The target is a DUF1610 domain-containing protein from Thermoprotei.

Target sequence: MVSLVGVNASGHEGWIRFYCIICHKKMLVGNEPIYYCPKCAQTRGAYFCLADYKKVKGKCPFCDTELQLYL

Starting antibody Fv, with VH and VL each numbered sequentially: VH: EVQLVESGGGVVQPGRSLRLSCAASGFTFSESFMHWVRQAPGKGPEWVAVIGSRPWSRHSADSVKGRFTISRDNSFNTLYLQMNSLGPEDTAVYYCARFTITRRSPGDYDFDFFWGQGTLVTVSS VL: QSVLTQPPSVSGAPGQRVTISCTGSSSNLGDGSNVHWYQQLPGRAPKLLIFDDDDRISGVPDRFSGSKSGTSASLAITGLQTEDEAYYYCQSVEDSTSEFVFGGGTKVTVL

Predicted complex (target, then binder):
């Protein structure tokens, strides 16, 4: 599940809040590490907190793609 | 060595504007989340704003929304805070801060929320 | 008022244990949001001690520990030392505003 906050345009706020797909922990960019599956993020909301990133050993549980750190 | 050096603070009258700068060094500035956080005398910190690695990705506290604007110049490794319509409630030490995650190995990370020395803003008539 | 409530002060003798509470609401601590803890020495900027409820930052002594349950979090300092005299702040996220929110701070005094 992905939650949008603010306005997405040049010079405006973008996506800053995500939910971990496993534990549903709320995650705010700039407050904590957020990981995502580059293949599944948009289709499944495959974002992960650090704890669940470790539990899945850095691999997407849906497609086995290596999870990336959201920068 | 990571360094964050704030400047631009001073004494201003209510209703005036002020622009703060934060000079950054010792890390890849363009890839960092950067914050402004303020601390009024004798009080806990109050978050002001965050800006992501993409300059359009920014968010600010409701108490300053519409008055304060966070921005960055990645060419000059500098973070800014434009403060308009200042009031006495904005009197505080203003810190710039960097949230960072450094991967040492798979599953092993260093975390830090590093703050600069701060710059004092006093709004007084 | 601070969104997160902390006692204004706690004190202990060297070697003792002190705890610092941080109380929020269902829209921050009670909503699964993590808690960070900061130490602010006199005349210095705050410094991160505990990340994500209970993860100690590299270089922080293991006598510092964090925990969270429900709408409350706690920082414990065991084996209290004179250099621990400082202000301590909790910080989390307020879901309704997507803001970083801090406690008002707790002064730890070493007797």
């Amino acid at each position: 599940m992905v939650s949008l906050v603010g306005v997405n345009a040049s010079g405006h706020e973008g996506w800053i809040r995500f939910y971990c797909i496993i534990c549903h922990k709320k995650m705010l960019v700039g407050n904590e590490p957020i990981y995502y599956c580059p293949k599944c993020a948009q289709t499944r909301g495959a974002y992960f907190c650090l704890a669940d990133y470790k539990k899945v050993k850095g691999k997407c549980p849906f497609c086995d793609t290596e999870l990336q750190l959201y920068l | 060595e990571v360094q964050l050096v704030e400047s631009g603070g001073g004494v201003v009258q209510p209703g005036r504007s002020l622009r703060l700068s934060c000079a950054a060094s010792g890390f890849t500035f363009s890839e960092s989340f950067m914050h402004w956080v303020r601390q009024a005398p004798g009080k806990g910190p109050e978050w002001v704003a965050v800006i992501g690695s993409r300059p359009w990705s920014r968010h600010s506290a409701d108490s300053v929304k519409g008055r304060f604007t966070i921005s960055r110049d990645n060419s000059f490794n500098t973070l800014y805070l434009q403060m308009n319509s200042l009031g006495p409630e904005d009197t505080a030490v203003y810190y710039c801060a960097r949230f960072t995650i450094t991967r040492r190995s798979p599953g092993d990370y260093d975390f830090d929320f590093f703050w600069g020395q701060g710059t004092l803003v006093t709004v007084s008539s | 008022q601070s969104v997160l409530t902390q006692p204004p002060s706690v004190s202990g003798a060297p070697g003792q244990r002190v705890t610092i509470s941080c109380t929020g609401s269902s829209s921050n601590l009670g909503d699964g949001s993590n808690v960070h803890w900061y130490q602010q020495l006199p005349g210095r900027a705050p410094k991160l001690l505990i990340f994500d409820d209970d993860d100690r930052i590299s270089g922080v002594p293991d006598r510092f520990s964090g925990s969270k349950s429900g709408t409350s979090a706690s920082l414990a300092i065991t084996g209290l030392q004179t250099e621990d005299e400082a202000y301590y702040y909790c910080q989390s996220v307020e879901d309704s505003t997507s803001e970083f929110v801090f406690g008002g701070g707790t002064k730890v005094t070493v007797l």

Every structure here, and every effect on binding, is a computational prediction rather than a measurement.

VH Pro106, in CDR-H3, has no steady contact with the target. Is VH Pro106→Ile likely to harm binding?

Result: No, it is predicted to be neutral, and the starting design remains the running best. Isoleucine only grazes target Lys57 and Gly58, probably too lightly to matter.

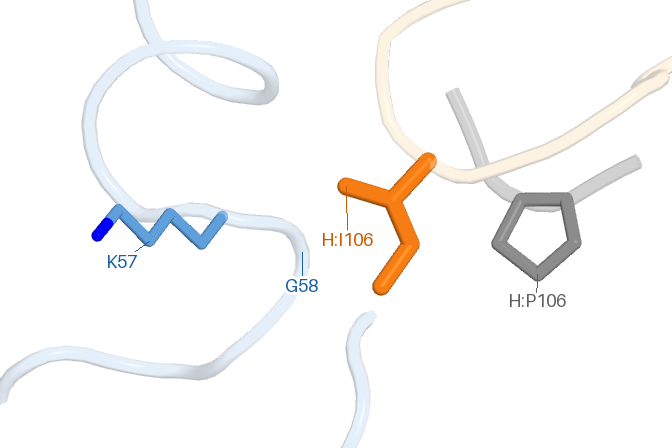
VH Pro106→Ile beside target Lys57 and Gly58, with the old side chain gray, the new one orange and target residues blue. Only one of the repeated predictions is pictured each time, with dashes for its possible hydrogen bonds; the text goes by what most predictions agree on, which may be fewer bonds.

VH Ser57 brushes target Gly14, Trp15 and Ile16, while VH Gly107 just reaches target Lys54 and VL Gly32 grazes target Lys25. Would the antibody bind better or worse after VH Ser57→Arg/VH Gly107→Asp/VL Gly32→Asp?

Result: Better, by prediction, and this mutant becomes the running best. VH Arg57 lies against target Trp15 and hydrogen-bonds to Tyr70. VL Asp32 meets target Lys26 with a salt bridge and a backbone-to-backbone hydrogen bond, whereas VH Asp107 still only skims target Lys54. The first two look the likeliest contributors, but the three arrive together and share the credit.

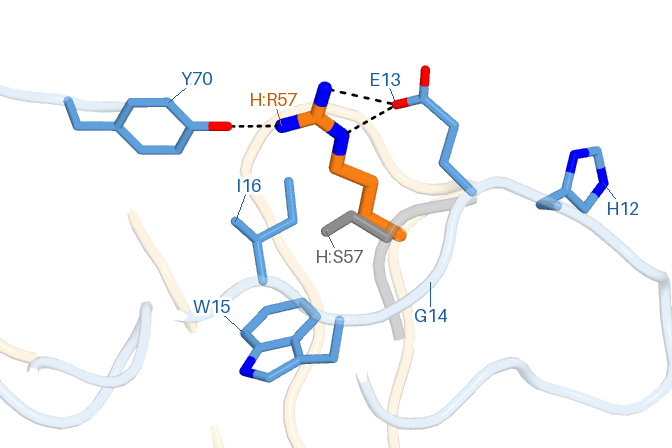
VH Ser57→Arg with target Gly14, Trp15, Ile16 and Tyr70.

In this new background, VH Pro106 still has no steady partner. Is VH Pro106→Ile a gain-of-affinity substitution here?

Result: No, it reduces predicted affinity, so proline stays. Isoleucine finds no lasting contact either, and the contacts do not explain the decline.

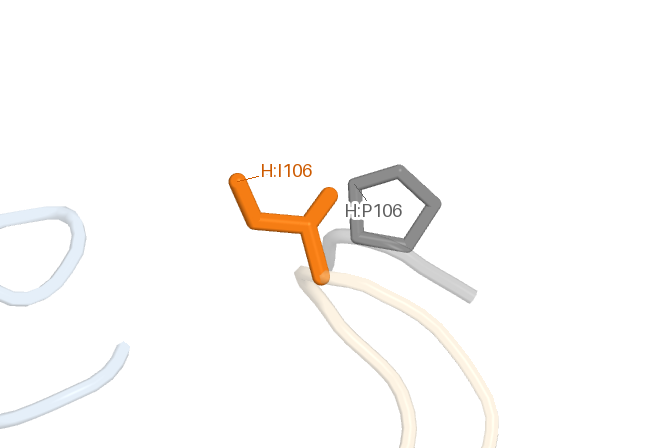
VH Pro106→Ile, with no target residue near enough to draw.

VL Phe100, in CDR-L3, rests against target Leu28, Gly30 and Asn31. Does VL Phe100→Leu favour binding or disfavour it?

Result: It favours binding in the model and is carried forward. Leucine touches only target Asn31, while VH Phe99 gains contact with target Pro33. A smaller hydrophobic side chain may let this target loop settle more comfortably between the two chains.

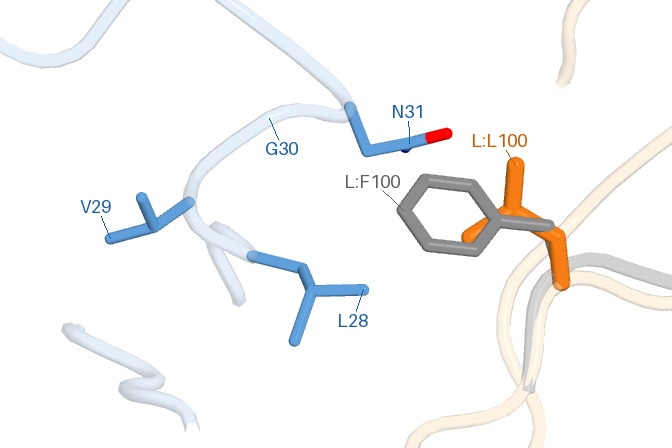
VL Phe100→Leu with target Leu28, Val29, Gly30 and Asn31.

VH Phe99, in CDR-H3, spans that loop, touching target Gly30, Asn31, Glu32 and Pro33. Is VH Phe99→Val likely to be harmful?

Result: No, predicted binding is about the same, and the running best is unchanged. Valine reaches only target Gly30, and VH Arg57 loses its packing against target Trp15, but VH Phe111 picks up target Glu32. The ring at VH 99 seems dispensable.

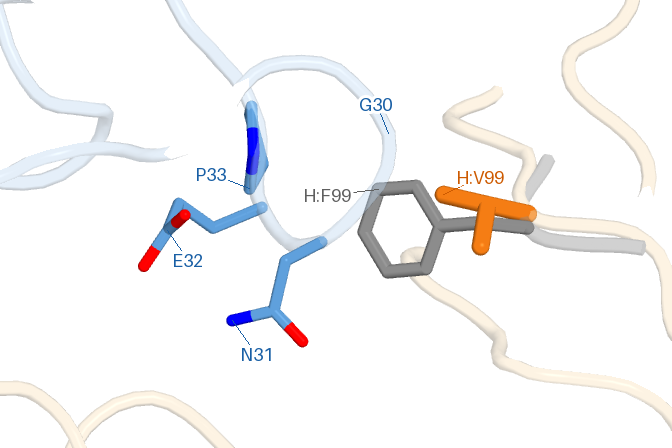
VH Phe99→Val with target Gly30, Asn31, Glu32 and Pro33.

VH Phe33 contacts target Trp15, Val29, Gly30 and Leu71; VH Arg57 engages target Trp15 and Tyr70; VH Phe111 sits against target Pro33 and Leu50. Would binding be better or worse after VH Phe33→His/Arg57→Tyr/Phe111→Tyr?

Result: Far worse, the prediction says, and the mutant is set aside. VH His33 loses target Trp15 and Leu71, VH Tyr57 lacks the hydrogen bond to target Tyr70, and VH Tyr111 keeps the old partners. Lost hydrophobic packing and the missing arginine are plausible causes, though neither is isolated here.

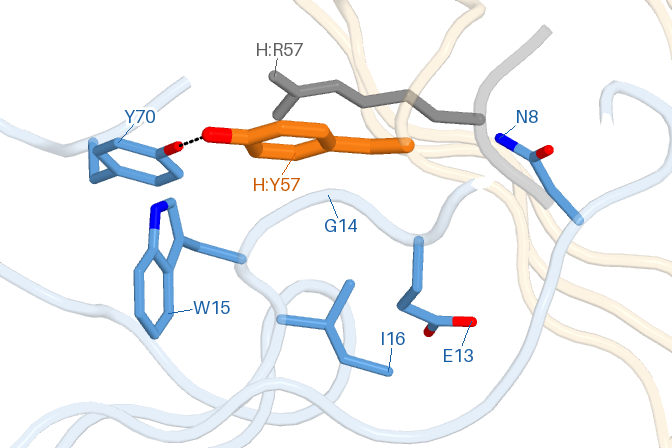
VH Arg57→Tyr with target Glu13, Trp15, Ile16 and Tyr70.

Take VH Phe33 alone, in CDR-H1, on its largely nonpolar patch of target Trp15, Val29, Gly30 and Leu71. Does VH Phe33→Lys bring a gain in affinity?

Result: No, computed affinity is about unchanged, and phenylalanine stays. Lysine gives up target Trp15 but keeps the other partners and hydrogen-bonds to the backbone of target Tyr70. Its long aliphatic stem apparently stands in for much of the ring.

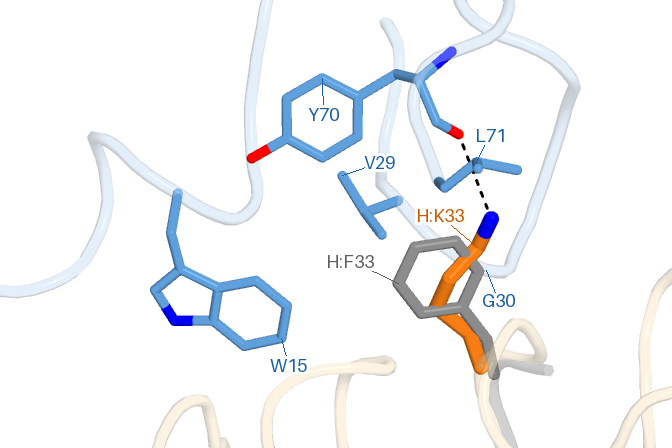
VH Phe33→Lys with target Trp15, Val29, Gly30, Tyr70 and Leu71.

VH Arg57 meets target Trp15 and Tyr70, VH Phe99 covers target Gly30 through Pro33, and VH Phe111 touches target Pro33 and Leu50. Does VH Arg57→Ser/Phe99→Tyr/Phe111→Tyr favour binding or disfavour it?

Result: It strongly disfavours predicted binding and is dropped. VH Ser57 keeps target Trp15 but loses the bond to Tyr70, VH Tyr99 retains the loop contacts, and VH Tyr111 loses target Pro33. Removing arginine may be costly, as may burying new hydroxyls; this mutant cannot separate the two.

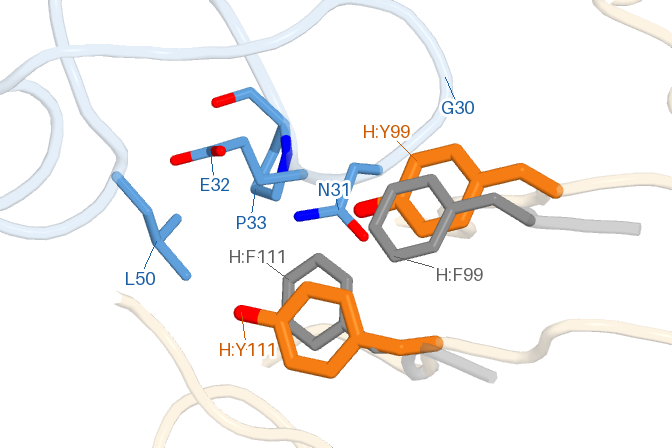
VH Phe99→Tyr/Phe111→Tyr with target Gly30 through Pro33 and Leu50.

The running best still has VH Phe99 lying along target Gly30 through Pro33. Is VH Phe99→Ser likely to damage binding?

Result: No, it is predicted to be beneficial and becomes the running best. Serine touches target Gly30 and hydrogen-bonds to its backbone, while VH Phe111 gains target Asn31 and Glu32. Since valine is neutral here, shrinking alone seems insufficient, and the hydroxyl probably supplies the advantage.

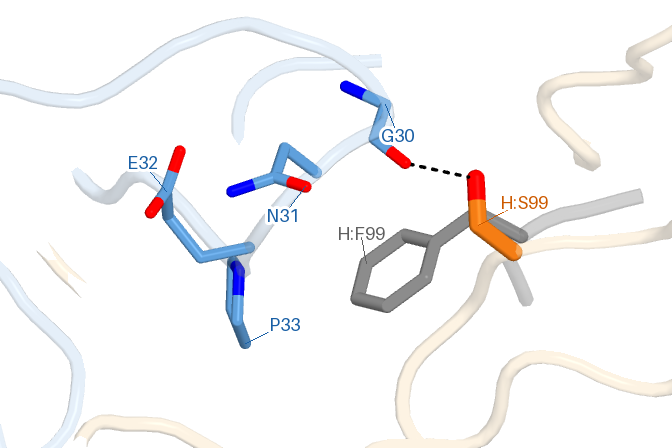
VH Phe99→Ser with target Gly30, Asn31, Glu32 and Pro33.

VL Asp32 forms a salt bridge with target Lys26, VL Asp95 pairs with target Arg17 and Lys26, and VH Arg57 holds target Trp15 and Tyr70. Would the antibody bind better or worse with VH Arg57→Ser/VL Asp32→Gly/VL Asp95→Gly?

Result: Much worse, as computed, so all three residues stay as they are. The mutant cannot be placed reliably on the target, leaving no new contacts to read. Stripping away the salt bridges along with the arginine plausibly removes too many anchors.

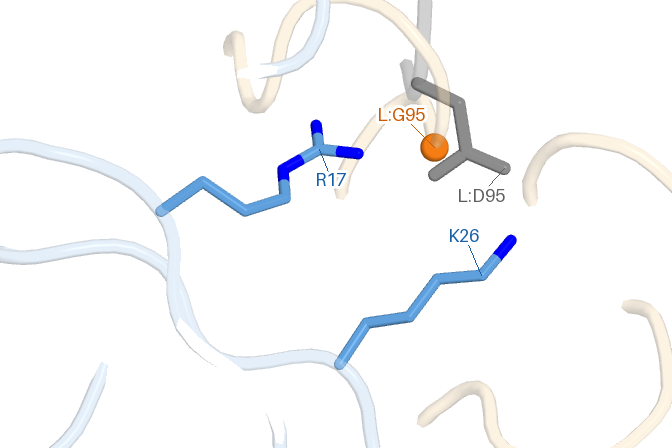
VL Asp95→Gly, laid onto the earlier design's pose, with target Arg17 and Lys26.

VH Ile101 lies against target Pro33 and Leu69, with VH Arg57 still at target Trp15 and Tyr70, and VL Asp95 at target Arg17 and Lys26. Does VH Arg57→Glu/VH Ile101→Ser/VL Asp95→Glu raise affinity?

Result: No, predicted affinity falls sharply, and the mutant is discarded. The antibody shifts on the target. VH Glu57 keeps target Tyr70 but loses Trp15, VL Glu95 keeps target Arg17 but loses Lys26, and VL Asp32 loses its backbone bond to that lysine. VH Ser101 retains both partners. The charge reversal and the loosened hold on target Lys26 may both contribute.

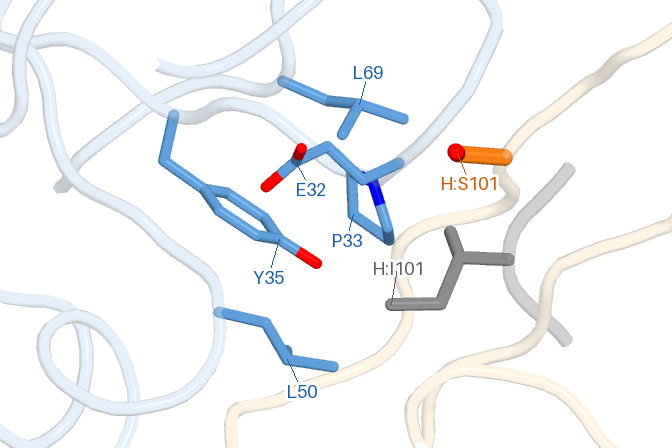
VH Ile101→Ser with target Pro33, Tyr35 and Leu69.

VL Asp53, in CDR-L2, makes a salt bridge with target Lys25. Does VL Asp53→Asn work for binding or against it?

Result: Against it, in the model, so aspartate is kept. Asparagine is similar in size but uncharged, and it makes no stable target contact. That points to the negative charge as the useful feature.

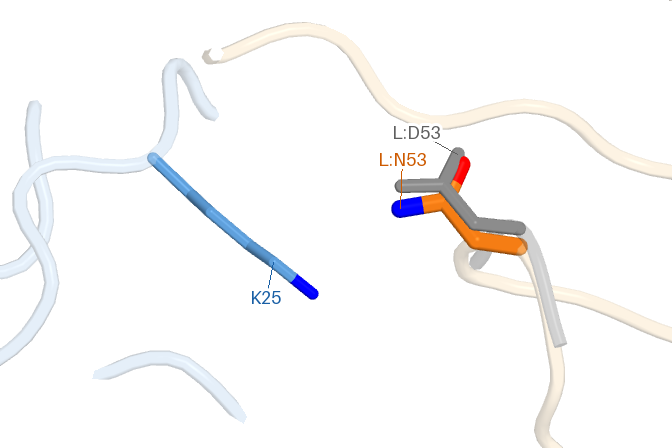
VL Asp53→Asn with target Lys25.

Now consider VH Arg57 by itself, reaching from CDR-H2 to target Trp15 and Tyr70. Is VH Arg57→Thr likely to be harmful?

Result: Yes, it is expected to weaken binding and is not adopted. Threonine loses both partners and merely brushes target Ile16 as the binding pose moves. It probably lacks the reach and charge that suit arginine to this site.

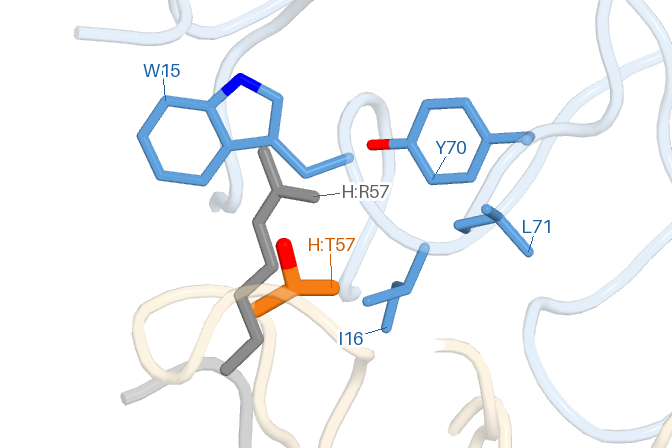
VH Arg57→Thr with target Trp15, Ile16, Tyr70 and Leu71.

VH Ser99 sits against target Gly30 and hydrogen-bonds to its backbone. Would binding be better or worse after VH Ser99→Asp?

Result: Far worse, by prediction, and serine stays. No trustworthy arrangement of the complex emerges. A site that accepts phenylalanine, valine and serine may be unable to bury a negative charge, particularly near target Glu32.

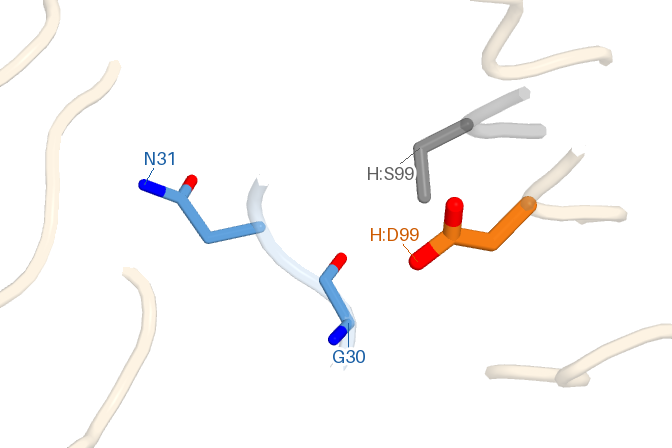
VH Ser99→Asp with target Gly30 and Asn31.

VH Arg57 carries a positive charge to its contacts with target Trp15 and Tyr70. Is VH Arg57→Glu, on its own, a gain-of-affinity substitution?

Result: No, it greatly reduces modelled affinity, and arginine remains. Glutamate keeps both partners and adds target Ile16, yet the antibody shifts, and VH His35 and VH Ser99 lose their packing against target Gly30, with the histidine's hydrogen bond going too. Negative charge seems unwelcome here, perhaps because target Glu13 is nearby.

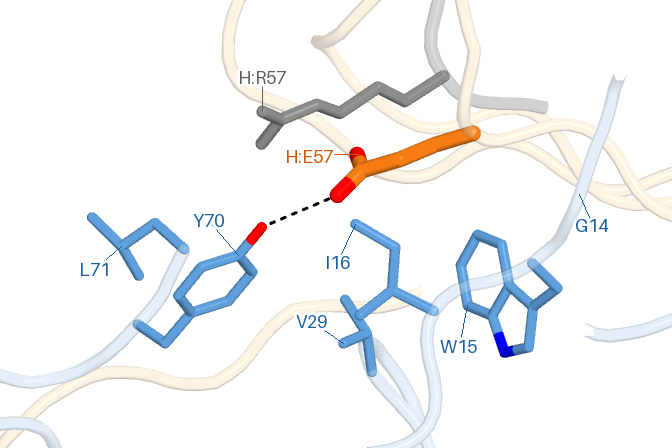
VH Arg57→Glu with target Trp15, Ile16 and Tyr70.

The overall best design carries VH Ser57→Arg/Phe99→Ser/Gly107→Asp and VL Gly32→Asp/Phe100→Leu. It is predicted to bind far better than the start, with moderate confidence in the modelled interface.

Final sequence: VH: EVQLVESGGGVVQPGRSLRLSCAASGFTFSESFMHWVRQAPGKGPEWVAVIGSRPWRRHSADSVKGRFTISRDNSFNTLYLQMNSLGPEDTAVYYCARSTITRRSPDDYDFDFFWGQGTLVTVSS VL: QSVLTQPPSVSGAPGQRVTISCTGSSSNLGDDSNVHWYQQLPGRAPKLLIFDDDDRISGVPDRFSGSKSGTSASLAITGLQTEDEAYYYCQSVEDSTSELVFGGGTKVTVL

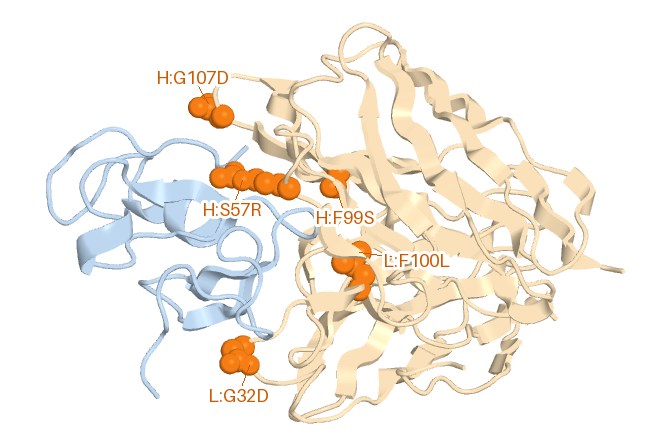
The whole final complex, with the target pale blue, the antibody pale orange and side chains that differ from the start as orange spheres.

So what does this target want from a binder? Opposite its basic Arg17, Lys25 and Lys26, the predictions favour acidic partners, supplied by aspartates at VL 32, 52, 53 and 95, although only VL Asp53 is tested alone. At the target's Gly30 to Pro33 loop, they favour a small, uncharged hydrogen-bonding residue at VH 99 and leucine over phenylalanine at VL 100, with VH His35 and VL His36 bonding to the backbone and VH Ile101 and Phe111 packing alongside. Beside target Trp15 and Tyr70, they favour a long, positive arginine at VH 57. VH 33 appears to need enough nonpolar surface to cover target Val29 and Leu71, which phenylalanine and lysine both offer.

The predictions argue against negative charge at VH 57 or 99, threonine at VH 57 and neutralising VL Asp53, and they find nothing to gain from isoleucine at VH 106. Tyrosine at VH 111 deserves caution, though it appears only alongside other substitutions.